# Tuning a nanobody against ThiS, step by step

The target was the bacterial thiamine biosynthesis protein ThiS: MAKKVKVRILGSNVVREVTLEEAREILEDTYNDPVGGFIADARTGEVITQLNPDVEEIVVIEQMIGGG

The starting binder was a 122-residue nanobody: QVQLQESGGGLVQAGGSLRLSCAKSGRRSTLFVMGWFRQAPGKEREFVAAIDWLDDSTNYADSVKGRFTILRDKGMNTAYLQMNSLEPEDTAVYYCAAGHQLSTSPSGYQFWGQGTQVTVSS

This is the structural model for those sequences.
Amino acid sequence: MAKKVKVRILGSNVVREVTLEEAREILEDTYNDPVGGFIADARTGEVITQLNPDVEEIVVIEQMIGGG
Amino acid sequence: QVQLQESGGGLVQAGGSLRLSCAKSGRRSTLFVMGWFRQAPGKEREFVAAIDWLDDSTNYADSVKGRFTILRDKGMNTAYLQMNSLEPEDTAVYYCAAGHQLSTSPSGYQFWGQGTQVTVSS
Repeated sequence: MAKKVKVRILGSNVVREVTLEEAREILEDTYNDPVGGFIADARTGEVITQLNPDVEEIVVIEQMIGGG
Repeated sequence: QVQLQESGGGLVQAGGSLRLSCAKSGRRSTLFVMGWFRQAPGKEREFVAAIDWLDDSTNYADSVKGRFTILRDKGMNTAYLQMNSLEPEDTAVYYCAAGHQLSTSPSGYQFWGQGTQVTVSS
């Protein structure tokens, strides 16, 4: 049974469920992106740089608006 | 930065086919959806089709059902719009869009391409 993580994108009403592997991809993309952004654990409010198995929901804070 | 680039537009006779491509760069993993909108002169931008890579769900405007098919690559980087049985009424600038979940509204999408012209002659 694949563990799911809820992903909330800050500034939108969107919450999606993804696999743990997909959530780790999102975290990696966010921190490797030169535009910037960060991830917080939704339960604790802490900024996280690694996704441990206890995390059930993350908030993604993206630097953007596209169309560059 | 995320950028979307359409290609594949052009002039085609009625009844013909075209395949549009939309390439996404910048690799924002939260952009789970890519879609297509179109705008004809004097009209508002209207929804055509969208695909969600998390659950493989698709949605089509009634006007294109059975004629257009939205497809994707494995890597969340490219979507395609196969347009068959084209009609003069399909003439428009076609825009690729990317967002977090399926929507038929342009406001549901965060990133947009520059558009590619499709012209269907009778």

Residues are numbered sequentially along each chain, without an antibody numbering scheme. Every structure and outcome here was computed, and none was measured.

The site spanned a target helix bearing E22, E25, I26 and D29, neighbouring strands bearing V7, I9, V14, R16, V18, V60 and E62, and loops around D33 and I65. It offered hydrophobic patches among mostly acidic side chains, with R16 supplying a positive charge. The nanobody met it with all three binding loops, CDR1, CDR2 and CDR3. Each step made substitutions in the current lead, the best design up to that point.

## Step 1: R28K

The binder's R28, in CDR1, formed a salt bridge with the target's D33. Shortening it to lysine didn't move predicted binding, and the starting design stayed the lead. K28 paired with the target's E62 instead, apparently trading one acidic partner for a comparable one.

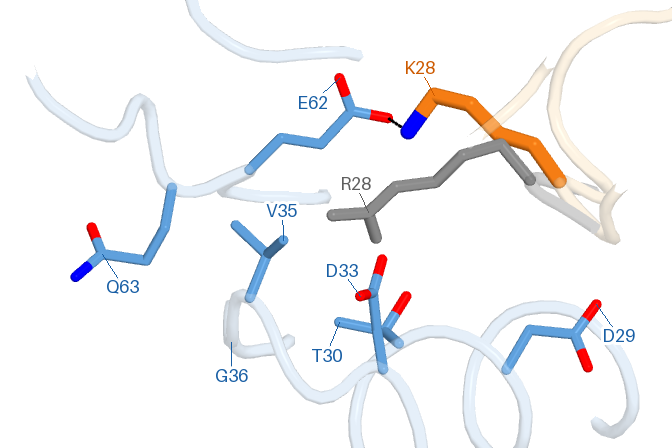
R28K near the target's D33 and E62, with the old side chain in gray, the new one in orange and target residues in blue. In every panel, a dashed line is a polar contact in that particular model; a bond that most other predictions lack is treated as absent in the text.

## Step 2: D52N

In CDR2, D52 made a salt bridge with the target's R16. The complex bearing D52N was predicted to be far looser than with the current lead, and no reliable binding arrangement emerged. Asparagine keeps roughly the shape of aspartate but lacks its charge, which suggests that the charge mattered here.

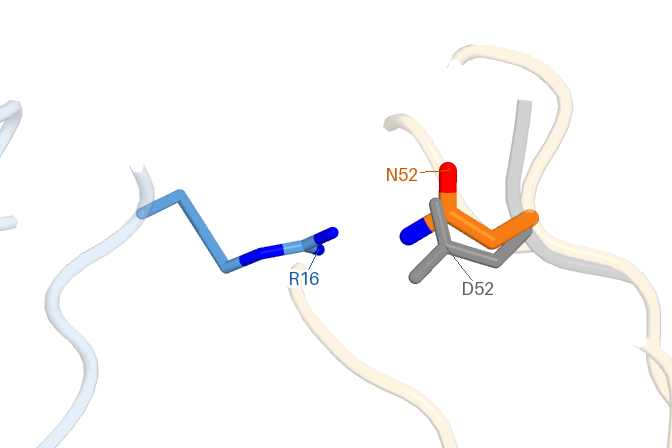
D52N laid onto the earlier design's pose, beside the target's R16.

## Step 3: F111V

The CDR3 residue F111 rested against the target's M64. In the model, the F111V form performed on a par with the current lead and was not kept. Valine found no lasting contact, and the binder's R28 lost its bridge to D33. Neither interaction appeared essential.

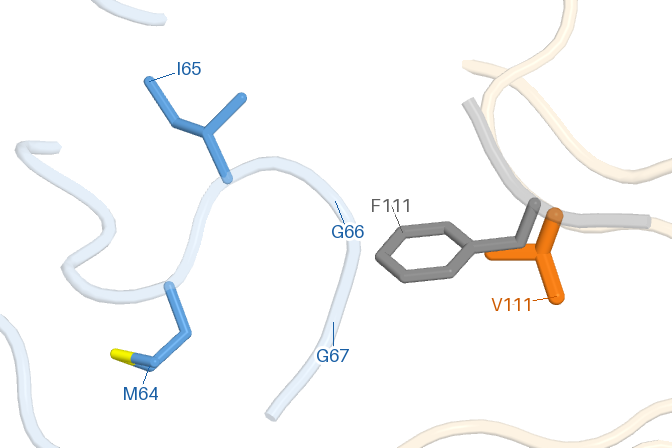
F111V beside the target's M64, I65 and G66.

## Step 4: S29G+L54W

The binder's S29 lay against the target's I26 and D29, hydrogen bonding to D29 through both side chain and backbone. L54, in CDR2, touched the target's R16 and V18. The pair was neutral with respect to predicted affinity, so the lead stood.

Glycine kept the backbone bond, while tryptophan reached the helix at E22, E25 and I26. The binder gained salt bridges from R27 to E25 and from D55 to R16, but its H100 lost a backbone bond to R16. Gains and losses may have cancelled.

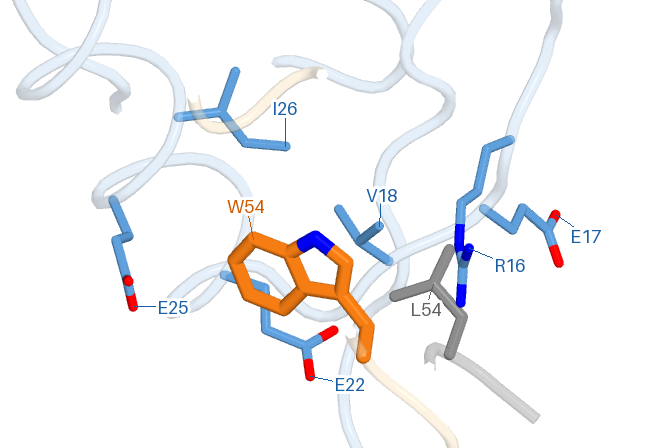
L54W among the target's R16, V18, E22, E25 and I26.

## Step 5: R28K+D56E

R28 bridged to the target's D33, whereas D56, in CDR2, had no stable contact. Together the substitutions improved predicted binding, and this design became the current lead.

K28 again paired with E62. The binder's L54 moved from V18 toward E22, and H100 lost its backbone bond to R16. Since R28K alone had been neutral, D56E seemed to make the difference, at least alongside lysine. E56 itself stayed clear of the target, so the contacts did not explain the gain.

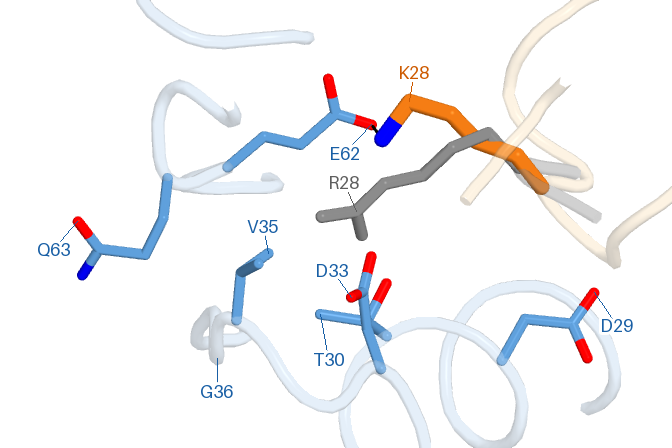
R28K with the target's D29, D33, V35 and E62.

## Step 6: T30Y+L54Y+D55Q

The binder's T30 sat against the target's I9, I26 and V60 and hydrogen bonded to E62. L54 touched R16 and E22, and in this lead D55 bridged to R16. The triple variant's complex was predicted to be much looser, with no dependable pose. Tyrosine may have been too large for the threonine's niche, and glutamine removed a charge, but these effects could not be separated.

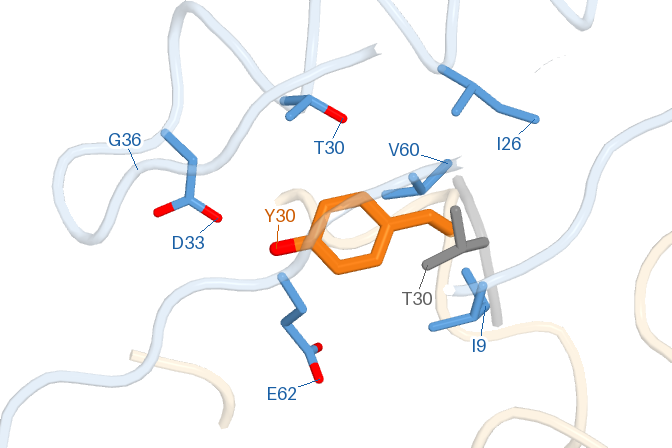
T30Y among the target's I9, I26, V60 and E62.

## Step 7: F32V+D55T+F111W

F32, in CDR1, pressed against the target's R16 and I26, D55 paired with R16, and F111 now had no regular partner. This form performed far worse than the current lead in the prediction.

Neither V32 nor W111 held the target, and T55 only grazed R16 and E22. The nanobody shifted, bringing its L31 onto I9 and R16, while K28 gave up E62 for a backbone bond to D33. Losing both a ring and a charge beside R16 probably unseated it.

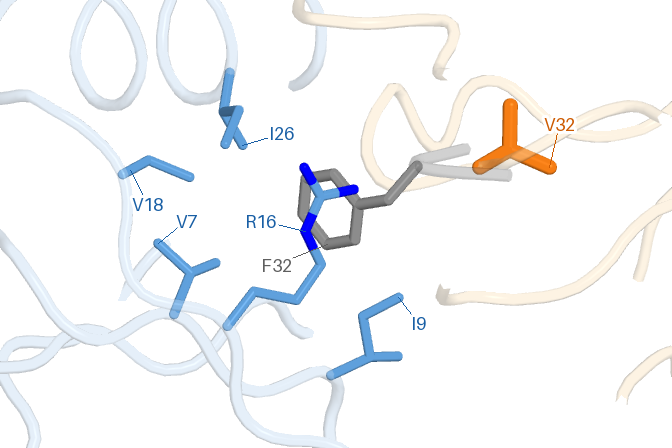
F32V near the target's I9, R16, V18 and I26.

## Step 8: K28V+S29M

K28 held the salt bridge to the target's E62, while S29 touched E25 and I26 and hydrogen bonded to D29. The substitutions reduced predicted affinity. Valine merely brushed D33 and E62, and methionine lay along the helix without the hydrogen bond. The binder's R27 also lost its packing against D29. Hydrophobic side chains seemed a poor exchange for polar ones on this acidic stretch.

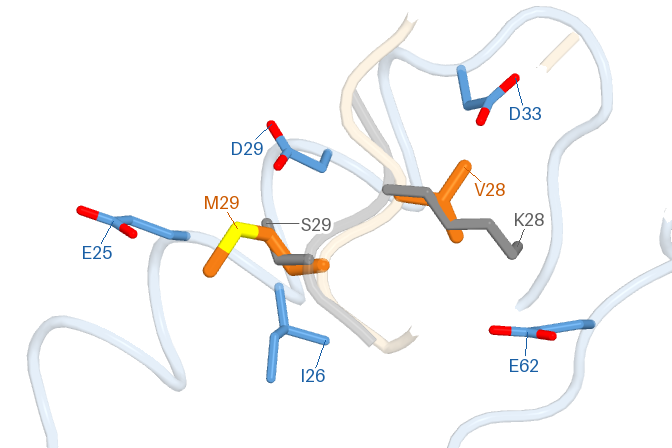
K28V+S29M facing the target's E25, I26, D29, D33 and E62.

## Step 9: L54W

The binder's L54 contacted the target's R16 and E22. Tryptophan, introduced by itself this time, impaired predicted binding. It kept both partners and added I26, so the contacts alone did not account for the loss. One possibility is that the large ring fitted awkwardly while the binder's S29 occupied the same part of the helix.

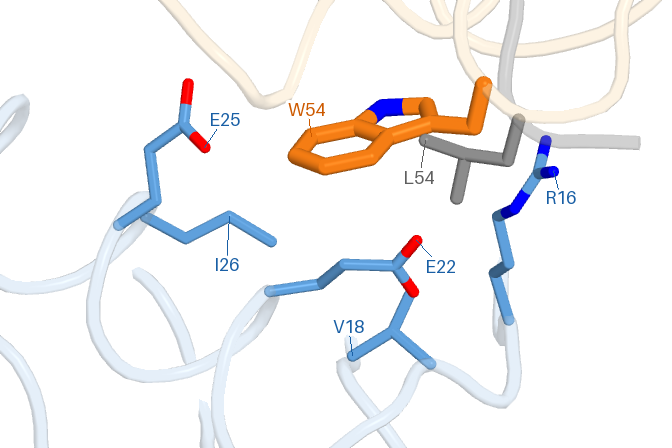
L54W beside the target's R16, E22 and I26.

## Step 10: K28N+S29Q+Q101E

K28 paired with the target's E62, S29 bonded to D29 on the helix, and Q101, in CDR3, touched V14. The modelled complex with all three substitutions was looser than with the current lead. Q29 kept a hydrogen bond to D29 and E101 still met V14, but N28 hardly reached E62. As in step 8, the missing positive charge was a plausible cause, though it was not tested alone.

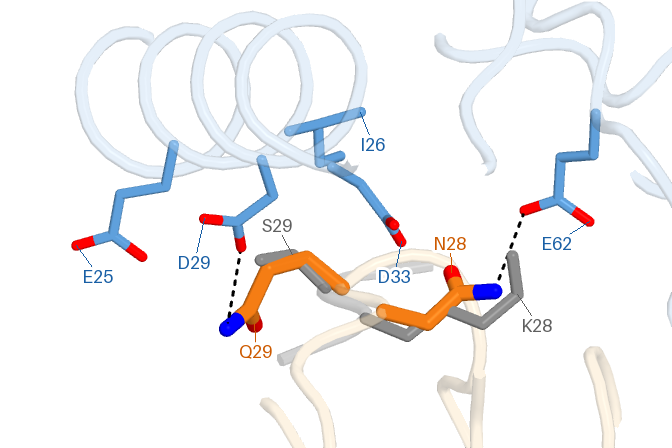
K28N+S29Q near the target's I26, D29, D33 and E62.

## Step 11: F32Y+L54M

F32 lay against the target's R16 and I26, and L54 against R16 and E22. The F32Y+L54M form was computed to perform much worse than the current lead, and it could not be placed with confidence. Tyrosine's hydroxyl may have been unwelcome in a largely hydrophobic spot, although methionine could have contributed.

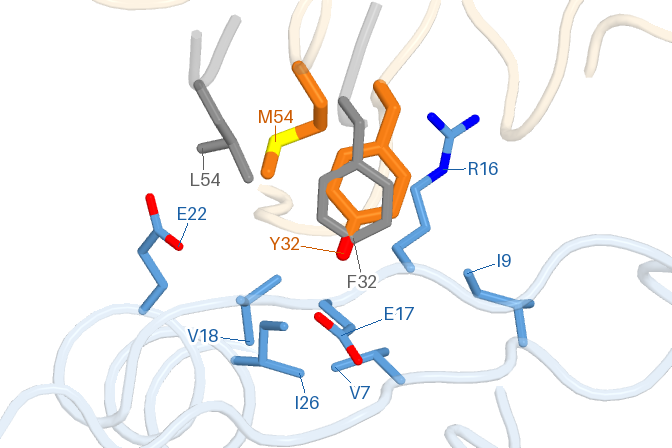
F32Y+L54M with the target's V7, I9, R16, E22 and I26.

## Step 12: R27S+S29L+D52P

The binder's R27 formed a salt bridge with the target's D29, S29 hydrogen bonded to the same residue, and D52 bridged to R16. These substitutions sharply reduced predicted affinity and left the pose uncertain. Given step 2, losing D52's charge might have been enough, even without the changes facing D29 or proline's backbone constraint.

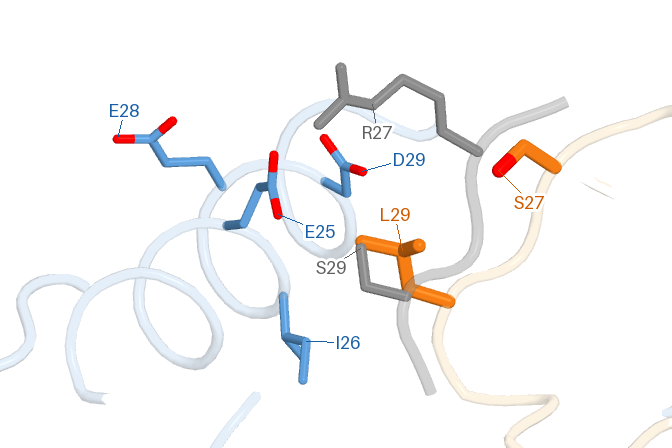
R27S+S29L beside the target's E25, I26, E28 and D29.

## Step 13: F32G+D52N+D55E

All three original residues met the target's R16, F32 by packing and the aspartates through salt bridges. The combination severely impaired predicted binding, with no credible pose. It repeated the damaging D52N and removed the ring at 32, so it revealed little about whether glutamate could serve at 55.

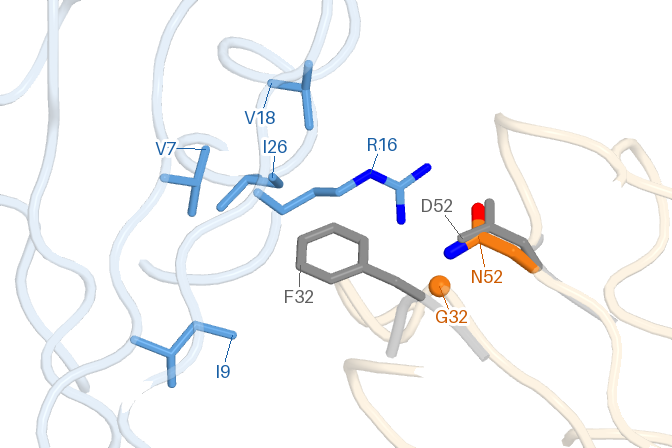
F32G+D52N laid onto the earlier design's pose, near the target's I9, R16 and I26.

## Step 14: K28I+D55L

K28 and D55 made salt bridges to the target's E62 and R16, respectively. The complex bearing K28I+D55L was expected to be far looser than with the current lead, and the model found no convincing fit. Similar-sized hydrophobic groups apparently could not replace the charges, though the share of each was unknown.

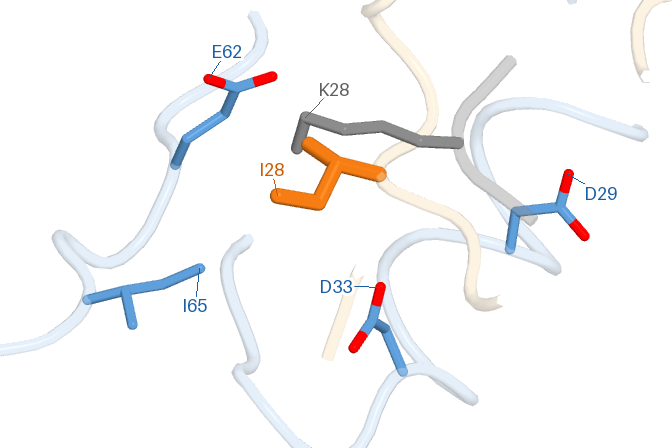
K28I near the target's D29, D33, E62 and I65.

## Step 15: S29G+L54W+F111L

S29 touched the target's E25 and I26 and bonded to D29, L54 met R16 and E22, and F111 had no persistent contact. This form was predicted to perform better than the current lead, and replaced it.

G29 made a backbone hydrogen bond to D29, W54 spread across V18, E22, E25 and I26, and L111 reached I65. The binder's F32 moved from I26 onto V7 and I9, and T30 packed against E62. Glycine may have made room for the tryptophan that had hurt in step 9. However, that pair had been neutral in step 4, so F111L or the inherited R28K+D56E probably mattered too.

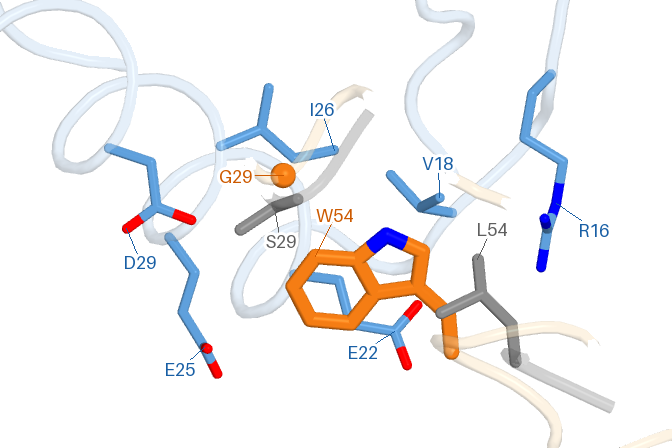
S29G+L54W against the target's V18, E22, E25, I26 and D29.

## Step 16: R27K+L31N+Y109S

In CDR1, R27 rested on the target's D29 and L31 skimmed I65, while Y109, in CDR3, had no stable target contact. The substitutions greatly reduced predicted affinity, and no trustworthy pose remained. Such light contacts did not explain so large a loss. L31 or Y109 may have supported the binder's own loops.

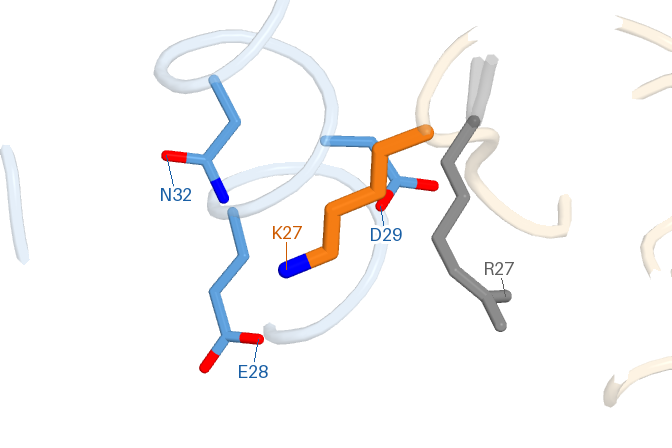
R27K laid onto the earlier design's pose, near the target's E28, D29 and N32.

## Step 17: Q110L

The CDR3 residue Q110 lay against the target's I65. Leucine improved predicted binding, and the variant became the current lead. L110 kept the same partner, so the gain likely came from a better chemical match, with a hydrophobic side chain replacing a polar amide against isoleucine.

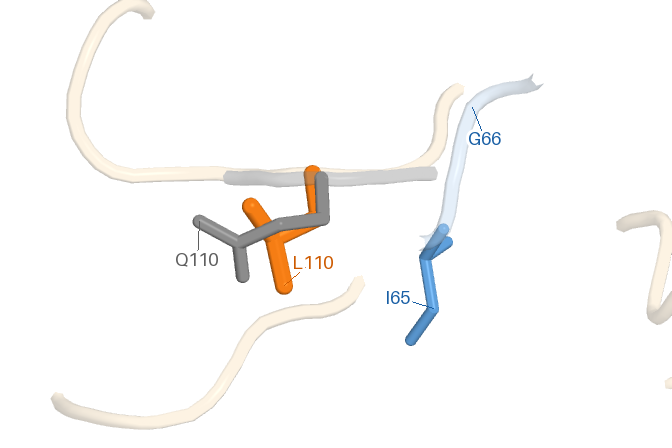
Q110L beside the target's I65 and G66.

## Step 18: L31G

The binder's L31 made only a glancing contact with the target's I65. With L31G, the predicted complex was far looser than with the current lead and had no well-defined pose. That contact seemed too slight to be the reason. Together with step 16, the result suggested that leucine helped shape CDR1, which flexible glycine might fail to do.

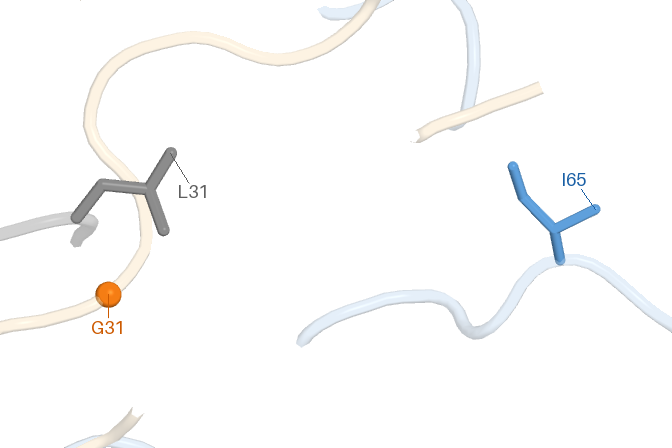
L31G near the target's I65.

## What this target wants from a binder

The best design came from step 17 and carried R28K+S29G+L54W+D56E+Q110L+F111L. Its interface was confidently modelled, and it was predicted to bind far better than the starting nanobody.

Its sequence was: QVQLQESGGGLVQAGGSLRLSCAKSGRKGTLFVMGWFRQAPGKEREFVAAIDWWDESTNYADSVKGRFTILRDKGMNTAYLQMNSLEPEDTAVYYCAAGHQLSTSPSGYLLWGQGTQVTVSS

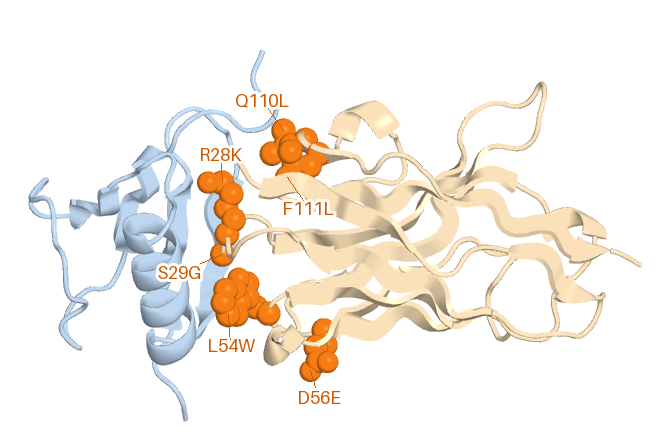
The final complex, with the target in pale blue, the binder in pale orange and side chains that differ from the start as orange spheres.

The predictions favor acidic binder residues around the target's R16. The evidence was clearest for D52. Every variant replacing D55 also fared badly, though each carried other substitutions. They also favor positive charge toward the target's acids: K28 ended up bridging D33 and E62, and the framework residue K74 paired with E25.

On the target's strands, the models favor small, polar T30 against I9, V60 and E62, and the plain aromatic ring of F32 against V7, I9, V14 and R16. The binder's H100 and Q101 also covered V14. On the helix, W54 was favored only in combination, with G29 as its likely enabler. At the target's I65, the predictions favor hydrophobic partners, most clearly L110, joined by L111. E56 belonged to the favored set for reasons the contacts left open.

The predictions argue against neutralizing the charges at 28, 52 or 55, adding bulk at 29 or 30, or replacing F32, although most of those warnings came from combined substitutions. They also favor keeping L31, which scarcely touched the target yet proved costly to remove.